# Fitting a helical minibinder to a NUDIX hydrolase

How does a binder cover exposed aromatic and aliphatic side chains while satisfying the polar groups beside them? That is the problem at this site on a NUDIX hydrolase from Leptotrichiaceae, where hydrophobic residues sit among acidic side chains and accessible loop backbone. All structures and outcomes here are computed, and none has been measured.

Target: MGIPIKDGFKFLKGAIKYHPTTKVPLEYIIKDDAVCITIFDEDLKKVLLVEQYRPGVDKSTFENVAGIIDPGESPYFAISRELKEETGYNFEDIVDVISMKNPMLVDPYMTQYIHFYAGRLKSNEIIPGETDFDEAEDIKSHWIEIDQIENYLIDMKTLLSVKYFLPILKKMSVKNE

Starting binder: MSEEELVAQAVEEVLEEFDRRGVSPSFAEIMKLVQEKFPDLDPDEQEEIVFDVYNEFQRRKAQ

Folding the sequences together gives this model.
């Protein structure tokens, strides 16, 4: 258990709503919506994961690229920005870009929805450029074999993304070739 | 006209515009044009048009 907070949150926002029938106060977290993008390699055999520390589990996790949508920013502009910042890949390095039609709620005690995207690296020979991290970030990128991902993942959005998008991308690759 | 038909028509309009300009547009250029031509479409429909156009131009580059 970490250090208890006694003077309120600095970065998290909480609020109360009253249950519509029982009238009891219910606490919840206010968090801005996010995007995530799952990048598969050219051959659809590997997936690009980022490794970073997560305080809720007190360890590093492996996740797809994700980030908060900035004020006034569209979801699809946010995925380009987050991809570049976290991995150094440019959005122009990606082909077969697709999305889930609807964003998904992260947790019913939070306001945050995540918009889901995926694509395929145009060529495995592309070398990513420079990343751009905040002071609170120390992120490493990894290409992980898809048939091994369940050994790496505790992140629900990443596993959902791989399971959902991989069959779709395989069909797109066959039609295009 | 169904939603699918409206999106398909919009995709053709955007492709024809870039073909007329004689350019292979970047993602940002496609996004800008779609927002300018179809400002009243839902964000989901705009996004679908942008991705369909982007993916088509990427397919052309691979051929």
């Amino acid at each position: 258990m970490g250090i208890p907070i006694k003077d309120g949150f600095k970065f998290l926002k909480g609020a109360i709503k009253y249950h519509p029938t029982t009238k009891v106060p219910l606490e919840y977290i206010i968090k801005d919506d996010a995007v995530c993008i799952t990048i598969f390699d050219e051959d659809l055999k590997k997936v690009l994961l980022v490794e970073q520390y997560r305080p809720g589990v007190d360890k590093s996790t492996f996740e797809n690229v994700a980030g908060i949508i900035d004020p006034g920013e569209s979801p699809y502009f946010a995925i380009s920005r987050e991809l570049k910042e976290e991995t150094g890949y440019n959005f122009e390095d990606i082909v077969d870009v697709i999305s889930m039609k609807n964003p998904m709620l992260v947790d019913p005690y939070m306001t945050q929805y995540i918009h889901f995207y995926a694509g395929r690296l145009k060529s495995n020979e592309i070398i990513p450029g420079e990343t751009d991290f905040d002071e609170a970030e120390d992120i490493k990128s990894h290409w992980i074999e898809i048939d091994q991902i369940e050994n790496y993942l505790i992140d629900m959005k990443t596993l959902l993304s791989v399971k959902y998008f991989l069959p779709i991308l395989k069909k797109m690759s066959v039609k295009n070739e | 006209m169904s939603e699918e038909e409206l999106v398909a028509q919009a995709v053709e309009e955007v492709l024809e515009e870039f073909d007329r300009r004689g350019v292979s547009p970047s993602f940002a250029e496609i996004m800008k044009l779609v927002q300018e031509k179809f400002p009243d479409l839902d964000p989901d429909e705009q996004e679908e048009i942008v991705f369909d156009v982007y993916n088509e131009f990427q397919r052309r580059k691979a051929q």

The binder has 63 residues and meets the target mainly through helices 2 and 3. Every residue mentioned with a number above 63 belongs to the target. Each variant is built on the current lead and compared with it.

## Asn55→Met + Gln58→Arg + Arg59→Glu

On helix 3, Asn55 hydrogen-bonds to the target backbone at Asp96 and Val97, Gln58 rests against Val95, and Arg59 bonds to Asn176. The predicted effect is negative, and no reliable pose emerges. Methionine cannot reproduce the amide's hydrogen bonds, which may contribute.

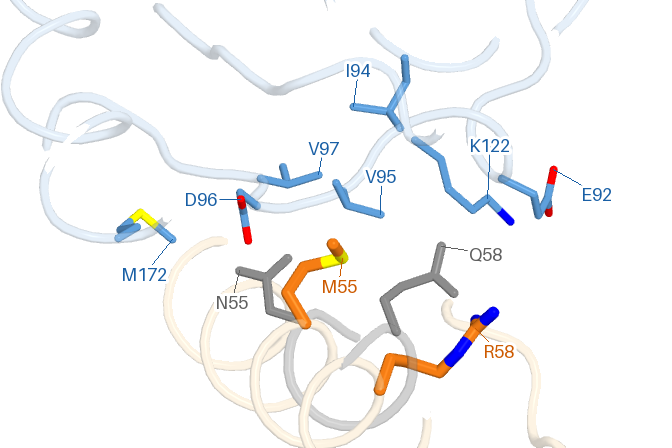
Gln58→Arg and Asn55→Met overlaid on the earlier pose near Val95, Asp96 and Val97, with old side chains gray, new ones orange and target residues blue. Here and below, any dashes link polar atoms that lie close in one sampled model; some don't hold up in repeat predictions, and the text doesn't count them.

## Tyr54→Met + Gln58→Val

Tyr54 lies against Phe91 and Val97 and bonds to the backbone of Phe91 and Ile94, while Gln58 touches Val95. This variant comes out behind in the prediction, without a dependable pose. Removing polar groups next to exposed backbone is a plausible cause.

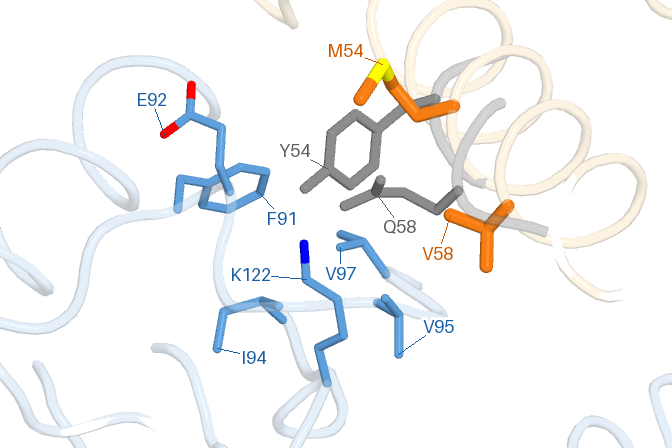
Gln58→Val and Tyr54→Met overlaid on the earlier pose near Phe91, Ile94 and Val95.

## Ser26→Lys + Gln35→Glu + Phe51→Ile + Tyr54→His

Loop residue Ser26 grazes Glu92, Gln35 bonds to Tyr76, Phe51 contacts Tyr76, Val97 and Tyr117, and Tyr54 bonds to target backbone. The predicted effect is strongly positive, making this the current lead.

Lys26 now leans on Glu92, a complementary charge. Ile51 keeps Val97 and Tyr117 but leaves Tyr76, perhaps relieving crowding. Glu35 and His54 preserve their predecessors' contacts. No single mutation can take the credit.

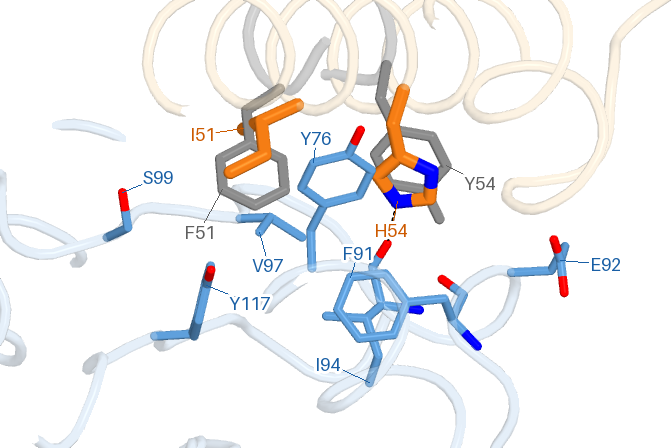
Tyr54→His and Phe51→Ile beside Phe91, Val97 and Tyr117.

## Gln58→Phe + Arg59→Ser

In this lead, Gln58 touches Val95 and bonds to the backbone of Glu92 and Ile94, while Arg59 hardly reaches Asn176. The pair comes out behind in the prediction. Ser59 bonds to Asp96 and Phe58 contacts Glu92, but that apparently cannot repay losing glutamine's bonds, the Lys26 contact and His54's bond to Phe91.

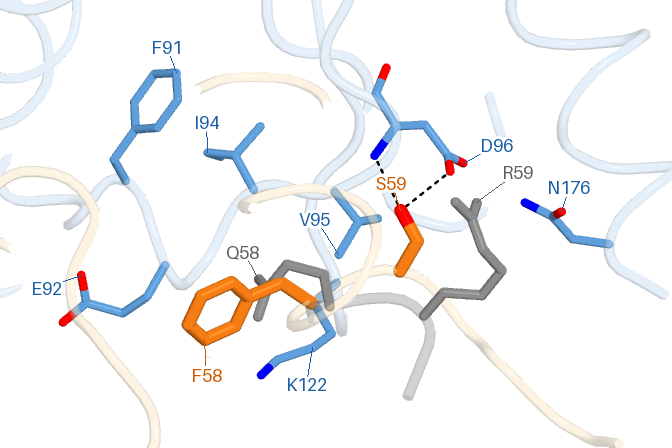
Gln58→Phe and Arg59→Ser near Glu92, Asp96 and Asn176.

## Met31→Gln + Glu47→Ser + Val50→Glu + Asn55→Ser

Met31, Glu47 and Val50 all touch Tyr76. Glu47 also bonds to Ser99 and Tyr117, and Asn55 to the Val97 backbone. The prediction puts this variant far behind, with no trustworthy pose. It probably sacrifices both nonpolar cover for Tyr76 and hydrogen-bonding reach.

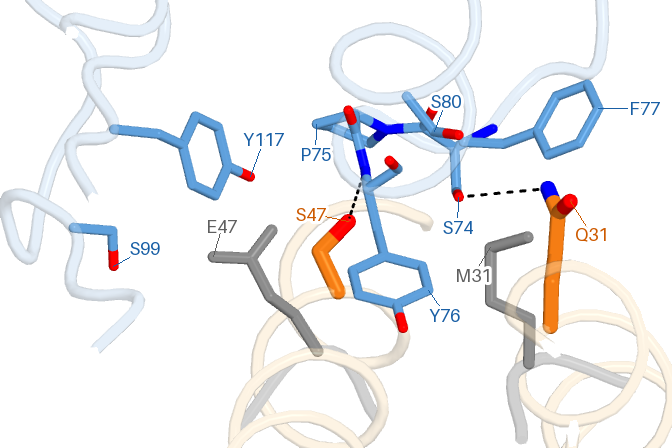
Glu47→Ser and Met31→Gln around Tyr76, Phe77 and Tyr117.

## Met31→Ile + Gln58→Arg

Met31 on helix 2 covers Tyr76 and Phe77, and Gln58 bonds to the backbone of Glu92 and Ile94. Here the predicted effect is positive, and both mutations carry forward.

Ile31 retains both aromatic contacts, and Arg58 lies along Glu92 and Val95. Glutamine's bonds disappear, as do those from Glu47 to Ser99 and His54 to Phe91. A less flexible side chain at 31 and favorable charge at 58 may outweigh those losses.

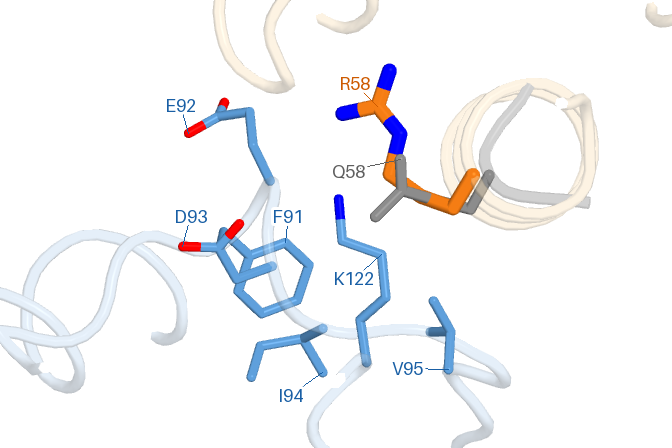
Gln58→Arg alongside Glu92 and Val95.

## Lys26→Tyr + Val50→Met

Lys26 meets Glu92, and Val50 meets Tyr76. The predicted effect is strongly negative. Both replacements keep those partners, but Glu35 loses its bond to Tyr76, and the Phe27 backbone its bond to Glu92. Despite new contacts elsewhere, lost charge or added bulk may spoil the fit.

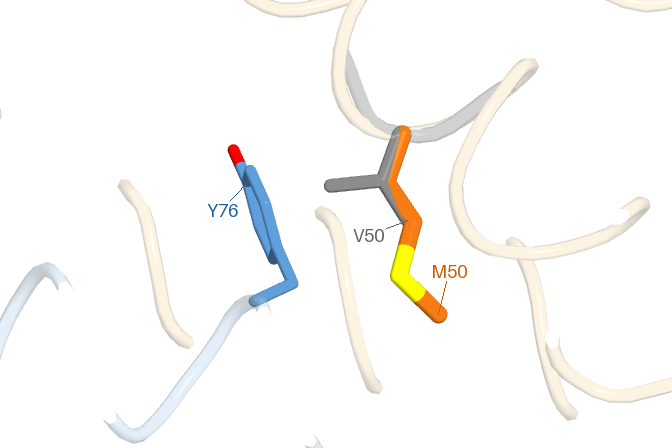
Val50→Met next to Tyr76.

## Asn55→Met

Asn55 sits against Asp96 and Val97, bonding to the backbone of both. This mutation alone comes out far behind in the prediction, and the binder's placement becomes uncertain. The amide likely anchors helix 3 by pairing with the target's main chain, which a thioether cannot do comparably.

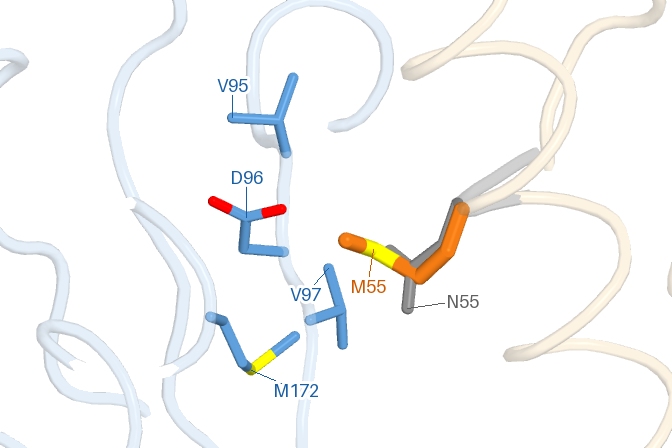
Asn55→Met overlaid on the earlier pose near Asp96 and Val97.

## Phe27→Ala + Ile31→Val

On helix 2, Phe27 spans Tyr76, Ser80 and Phe91, while Ile31 covers Tyr76 and Phe77. Trimming both has a negative predicted effect. Each smaller side chain reaches only Tyr76, suggesting an underfilled aromatic patch even though Ala28 picks up Phe77.

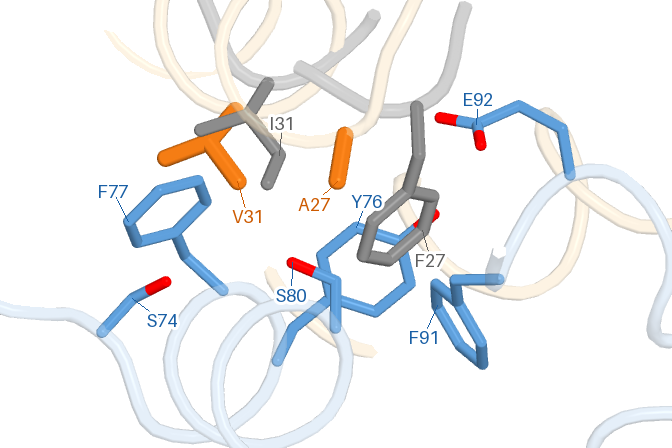
Phe27→Ala and Ile31→Val facing Tyr76, Phe77 and Phe91.

## Phe27→Tyr + Ile31→Val + Glu35→Ser + Val50→Phe

All four original residues contact Tyr76, with Glu35 supplying a hydrogen bond. The combination falls far behind in the prediction. Tyr27 adds Phe77, Val31 loses it, Ser35 makes no lasting contact, and Phe50 stays on Tyr76. The missing bond or the bulk at 50 could be responsible.

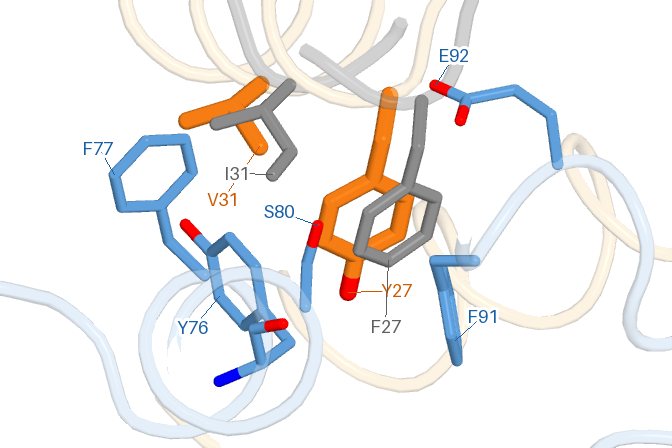
Phe27→Tyr and Ile31→Val near Tyr76, Phe77 and Ser80.

## Phe27→Lys + Ala28→Leu + Asn55→Leu + Arg58→Glu

Phe27 covers Tyr76 and Phe91, Ala28 brushes Phe77, Asn55 holds the loop backbone, and Arg58 adjoins Glu92. The predicted effect is large and negative, with no convincing pose. Losing Asn55 might suffice, and Glu58 may also repel Glu92.

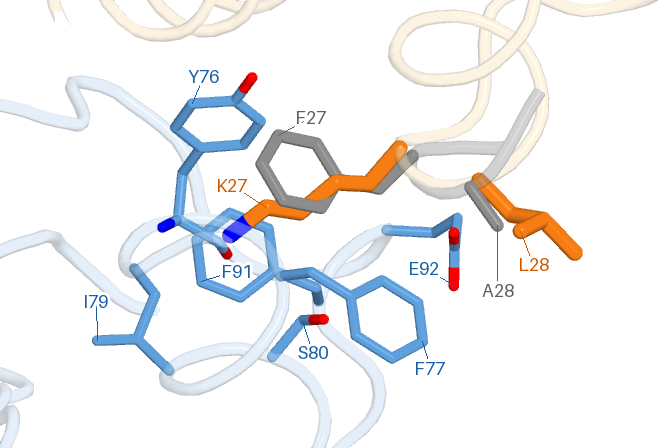
Phe27→Lys and Ala28→Leu overlaid on the earlier pose near Tyr76, Phe77 and Phe91.

## Lys26→Thr + Asp42→Ser + Ile51→Phe + His54→Phe

Lys26 touches Glu92, Asp42 has no regular partner, Ile51 contacts Val97 and Tyr117, and His54 bonds to the Ile94 backbone. This set comes out far behind in the prediction.

Thr26 scarcely reaches Glu92, Ser42 stays unengaged, and Phe51 adds Tyr76. Phe54 keeps histidine's packing but cannot make its hydrogen bond, so a ring alone may be insufficient there.

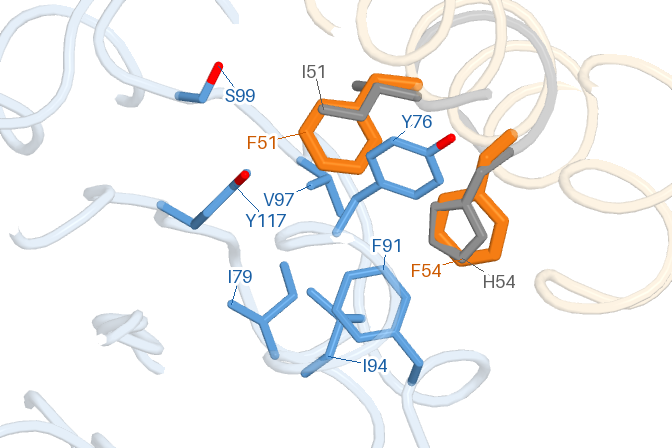
His54→Phe and Ile51→Phe among Tyr76, Phe91, Ile94 and Val97.

## Phe27→Leu + Glu47→Asp + Asn55→Tyr

Phe27 occupies the aromatic patch, Glu47 bonds to Tyr117, and Asn55 bonds to loop backbone. The predicted effect is strongly negative, and the pose is unresolved. Replacing Asn55 is again a likely cause, possibly compounded by aspartate's shorter reach.

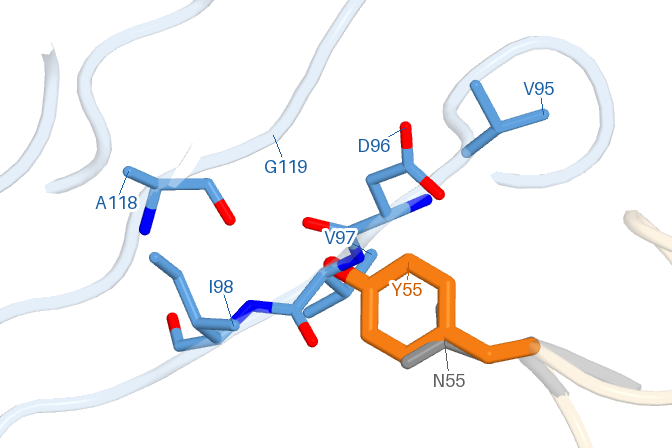
Asn55→Tyr overlaid on the earlier pose near Asp96 and Val97.

## Phe27→Tyr

Phe27 contacts Tyr76, Ser80 and Phe91, and its backbone bonds to Glu92. Adding a hydroxyl comes out ahead in the prediction, and Tyr27 joins the current lead.

It keeps those contacts and adds a hydrogen bond to the Tyr76 backbone, the likely source of the gain. Glu47 also regains Ser99. The earlier setback involving Tyr27 therefore probably arose from the accompanying mutations.

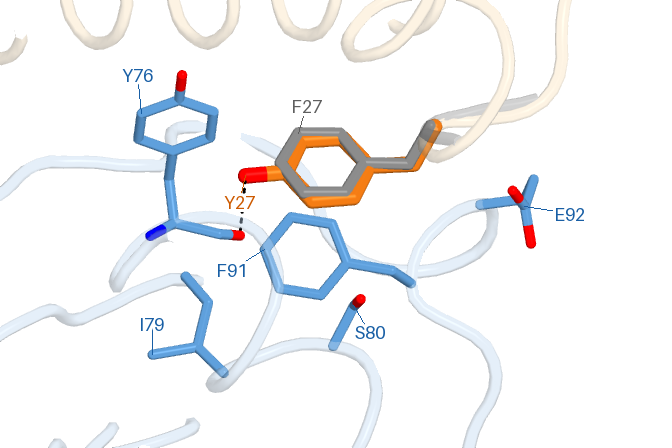
Phe27→Tyr beside Tyr76, Ser80 and Phe91.

## Glu47→Asp + Val50→Leu + His54→Tyr + Arg58→Ala

Along helix 3, Glu47 bonds to Ser99 and Tyr117, Val50 touches Tyr76, His54 bonds to Ile94, and Arg58 meets Glu92 and Val95. The variant lands far behind in the prediction, lacking a reliable pose. Tyr54 is compatible with the starting interface, so the shortened side chains at 47 and 58 are plausible suspects.

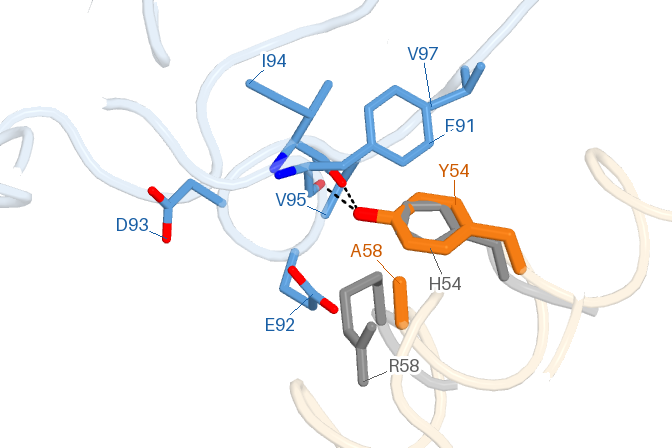
His54→Tyr and Arg58→Ala near Phe91, Glu92 and Val95.

## Asp44→Arg + Gln46→Lys + Lys61→Glu

Asp44 and Lys61, toward opposite ends of helix 3, have no persistent target contacts, and Gln46 only skims Tyr76. The predicted effect is positive, so all three mutations are kept.

Arg44 rests on target Lys101 and bonds to its backbone, Lys46 settles against Tyr76, and Glu61 remains unengaged. The wider interface may explain the gain, though no mutation is tested alone.

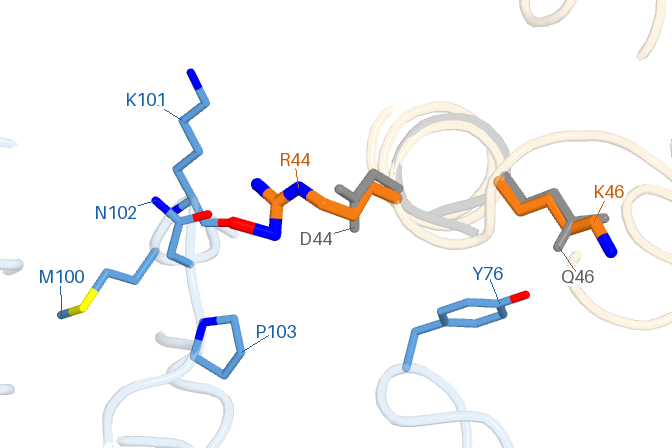
Asp44→Arg and Gln46→Lys with Tyr76 and Lys101.

## Tyr27→Met + Val50→Ile

Both original residues touch Tyr76, and Tyr27 bonds to its backbone. The pair comes out behind in the prediction. The replacements keep their packing partners, but the hydroxyl's bond disappears, along with Lys46's contact and Glu47's bond to Ser99. Packing alone seems not to compensate.

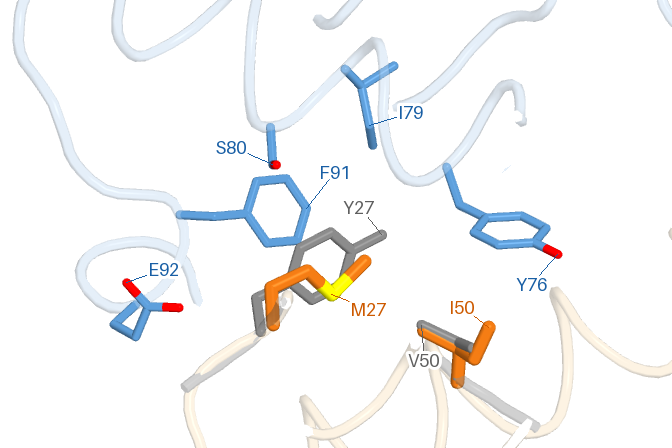
Tyr27→Met and Val50→Ile around Tyr76, Ser80 and Phe91.

## Gln9→Ala + Glu29→Gln + Asp42→Thr + Arg44→Tyr

Of these, only Arg44 consistently touches the target, at Lys101. The predicted effect is roughly neutral, and the current lead stays. Tyr44 contacts Lys101 without the backbone bond, and Glu35 gains packing against Tyr76. Arginine's bond thus appears dispensable in this combination.

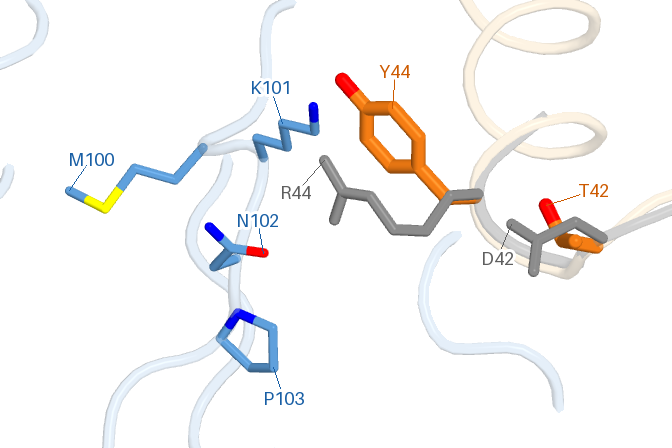
Arg44→Tyr and Asp42→Thr with the target loop from Met100 to Pro103.

## Pro43→Val + Lys46→Phe + His54→Met

Pro43 grazes Tyr76, Lys46 lies against it, and His54 contacts Phe91 and Val97 while bonding to Ile94. The prediction is strongly negative and gives no dependable pose. Losing the polar ring at 54 would fit earlier results, although the other mutations may contribute.

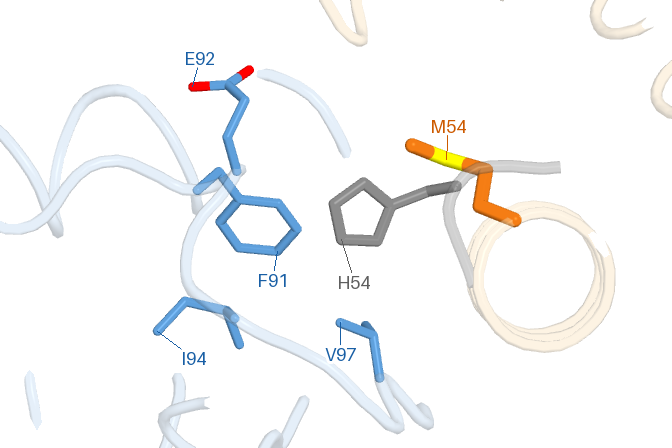
His54→Met overlaid on the earlier pose near Phe91, Ile94 and Val97.

## What this target wants from a binder

The best design is the lead completed by Asp44→Arg + Gln46→Lys + Lys61→Glu. It comes out far ahead of the start in the prediction, with a confidently modelled interface.

Final binder: MSEEELVAQAVEEVLEEFDRRGVSPKYAEIIKLVEEKFPDLDPREKEEIVIDVHNEFRRREAQ

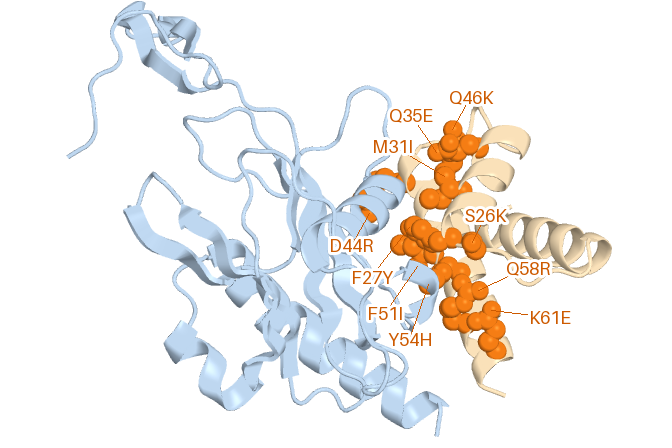
The final complex, with the target pale blue, the binder pale orange and side chains that differ from the start as orange spheres.

The predictions favor surrounding target Tyr76 with snug packing and hydrogen bonds. Binder Tyr27 supplies both and is supported by a single-mutation comparison. Ile31 and Val50 add compact hydrophobic surface, Glu35 adds a bond, and Glu47 reaches on to Ser99 and Tyr117. Nearby, Ile51 covers Val97 and Tyr117.

Along the target backbone from Ile94 to Val97, they favor a hydrogen-bonding ring at binder position 54 and, most clearly, asparagine at 55. At the edges, long basic side chains appear useful: Lys26 and Arg58 by Glu92, Lys46 by Tyr76, and Arg44 by Lys101, where tyrosine also seems tolerated.

The predictions argue against replacing Asn55, removing the ring at 27 or 54, shortening Glu47, or making Val50 larger or charged. Only the Asn55 warning rests on an isolated mutation, and the others are inferred from combinations.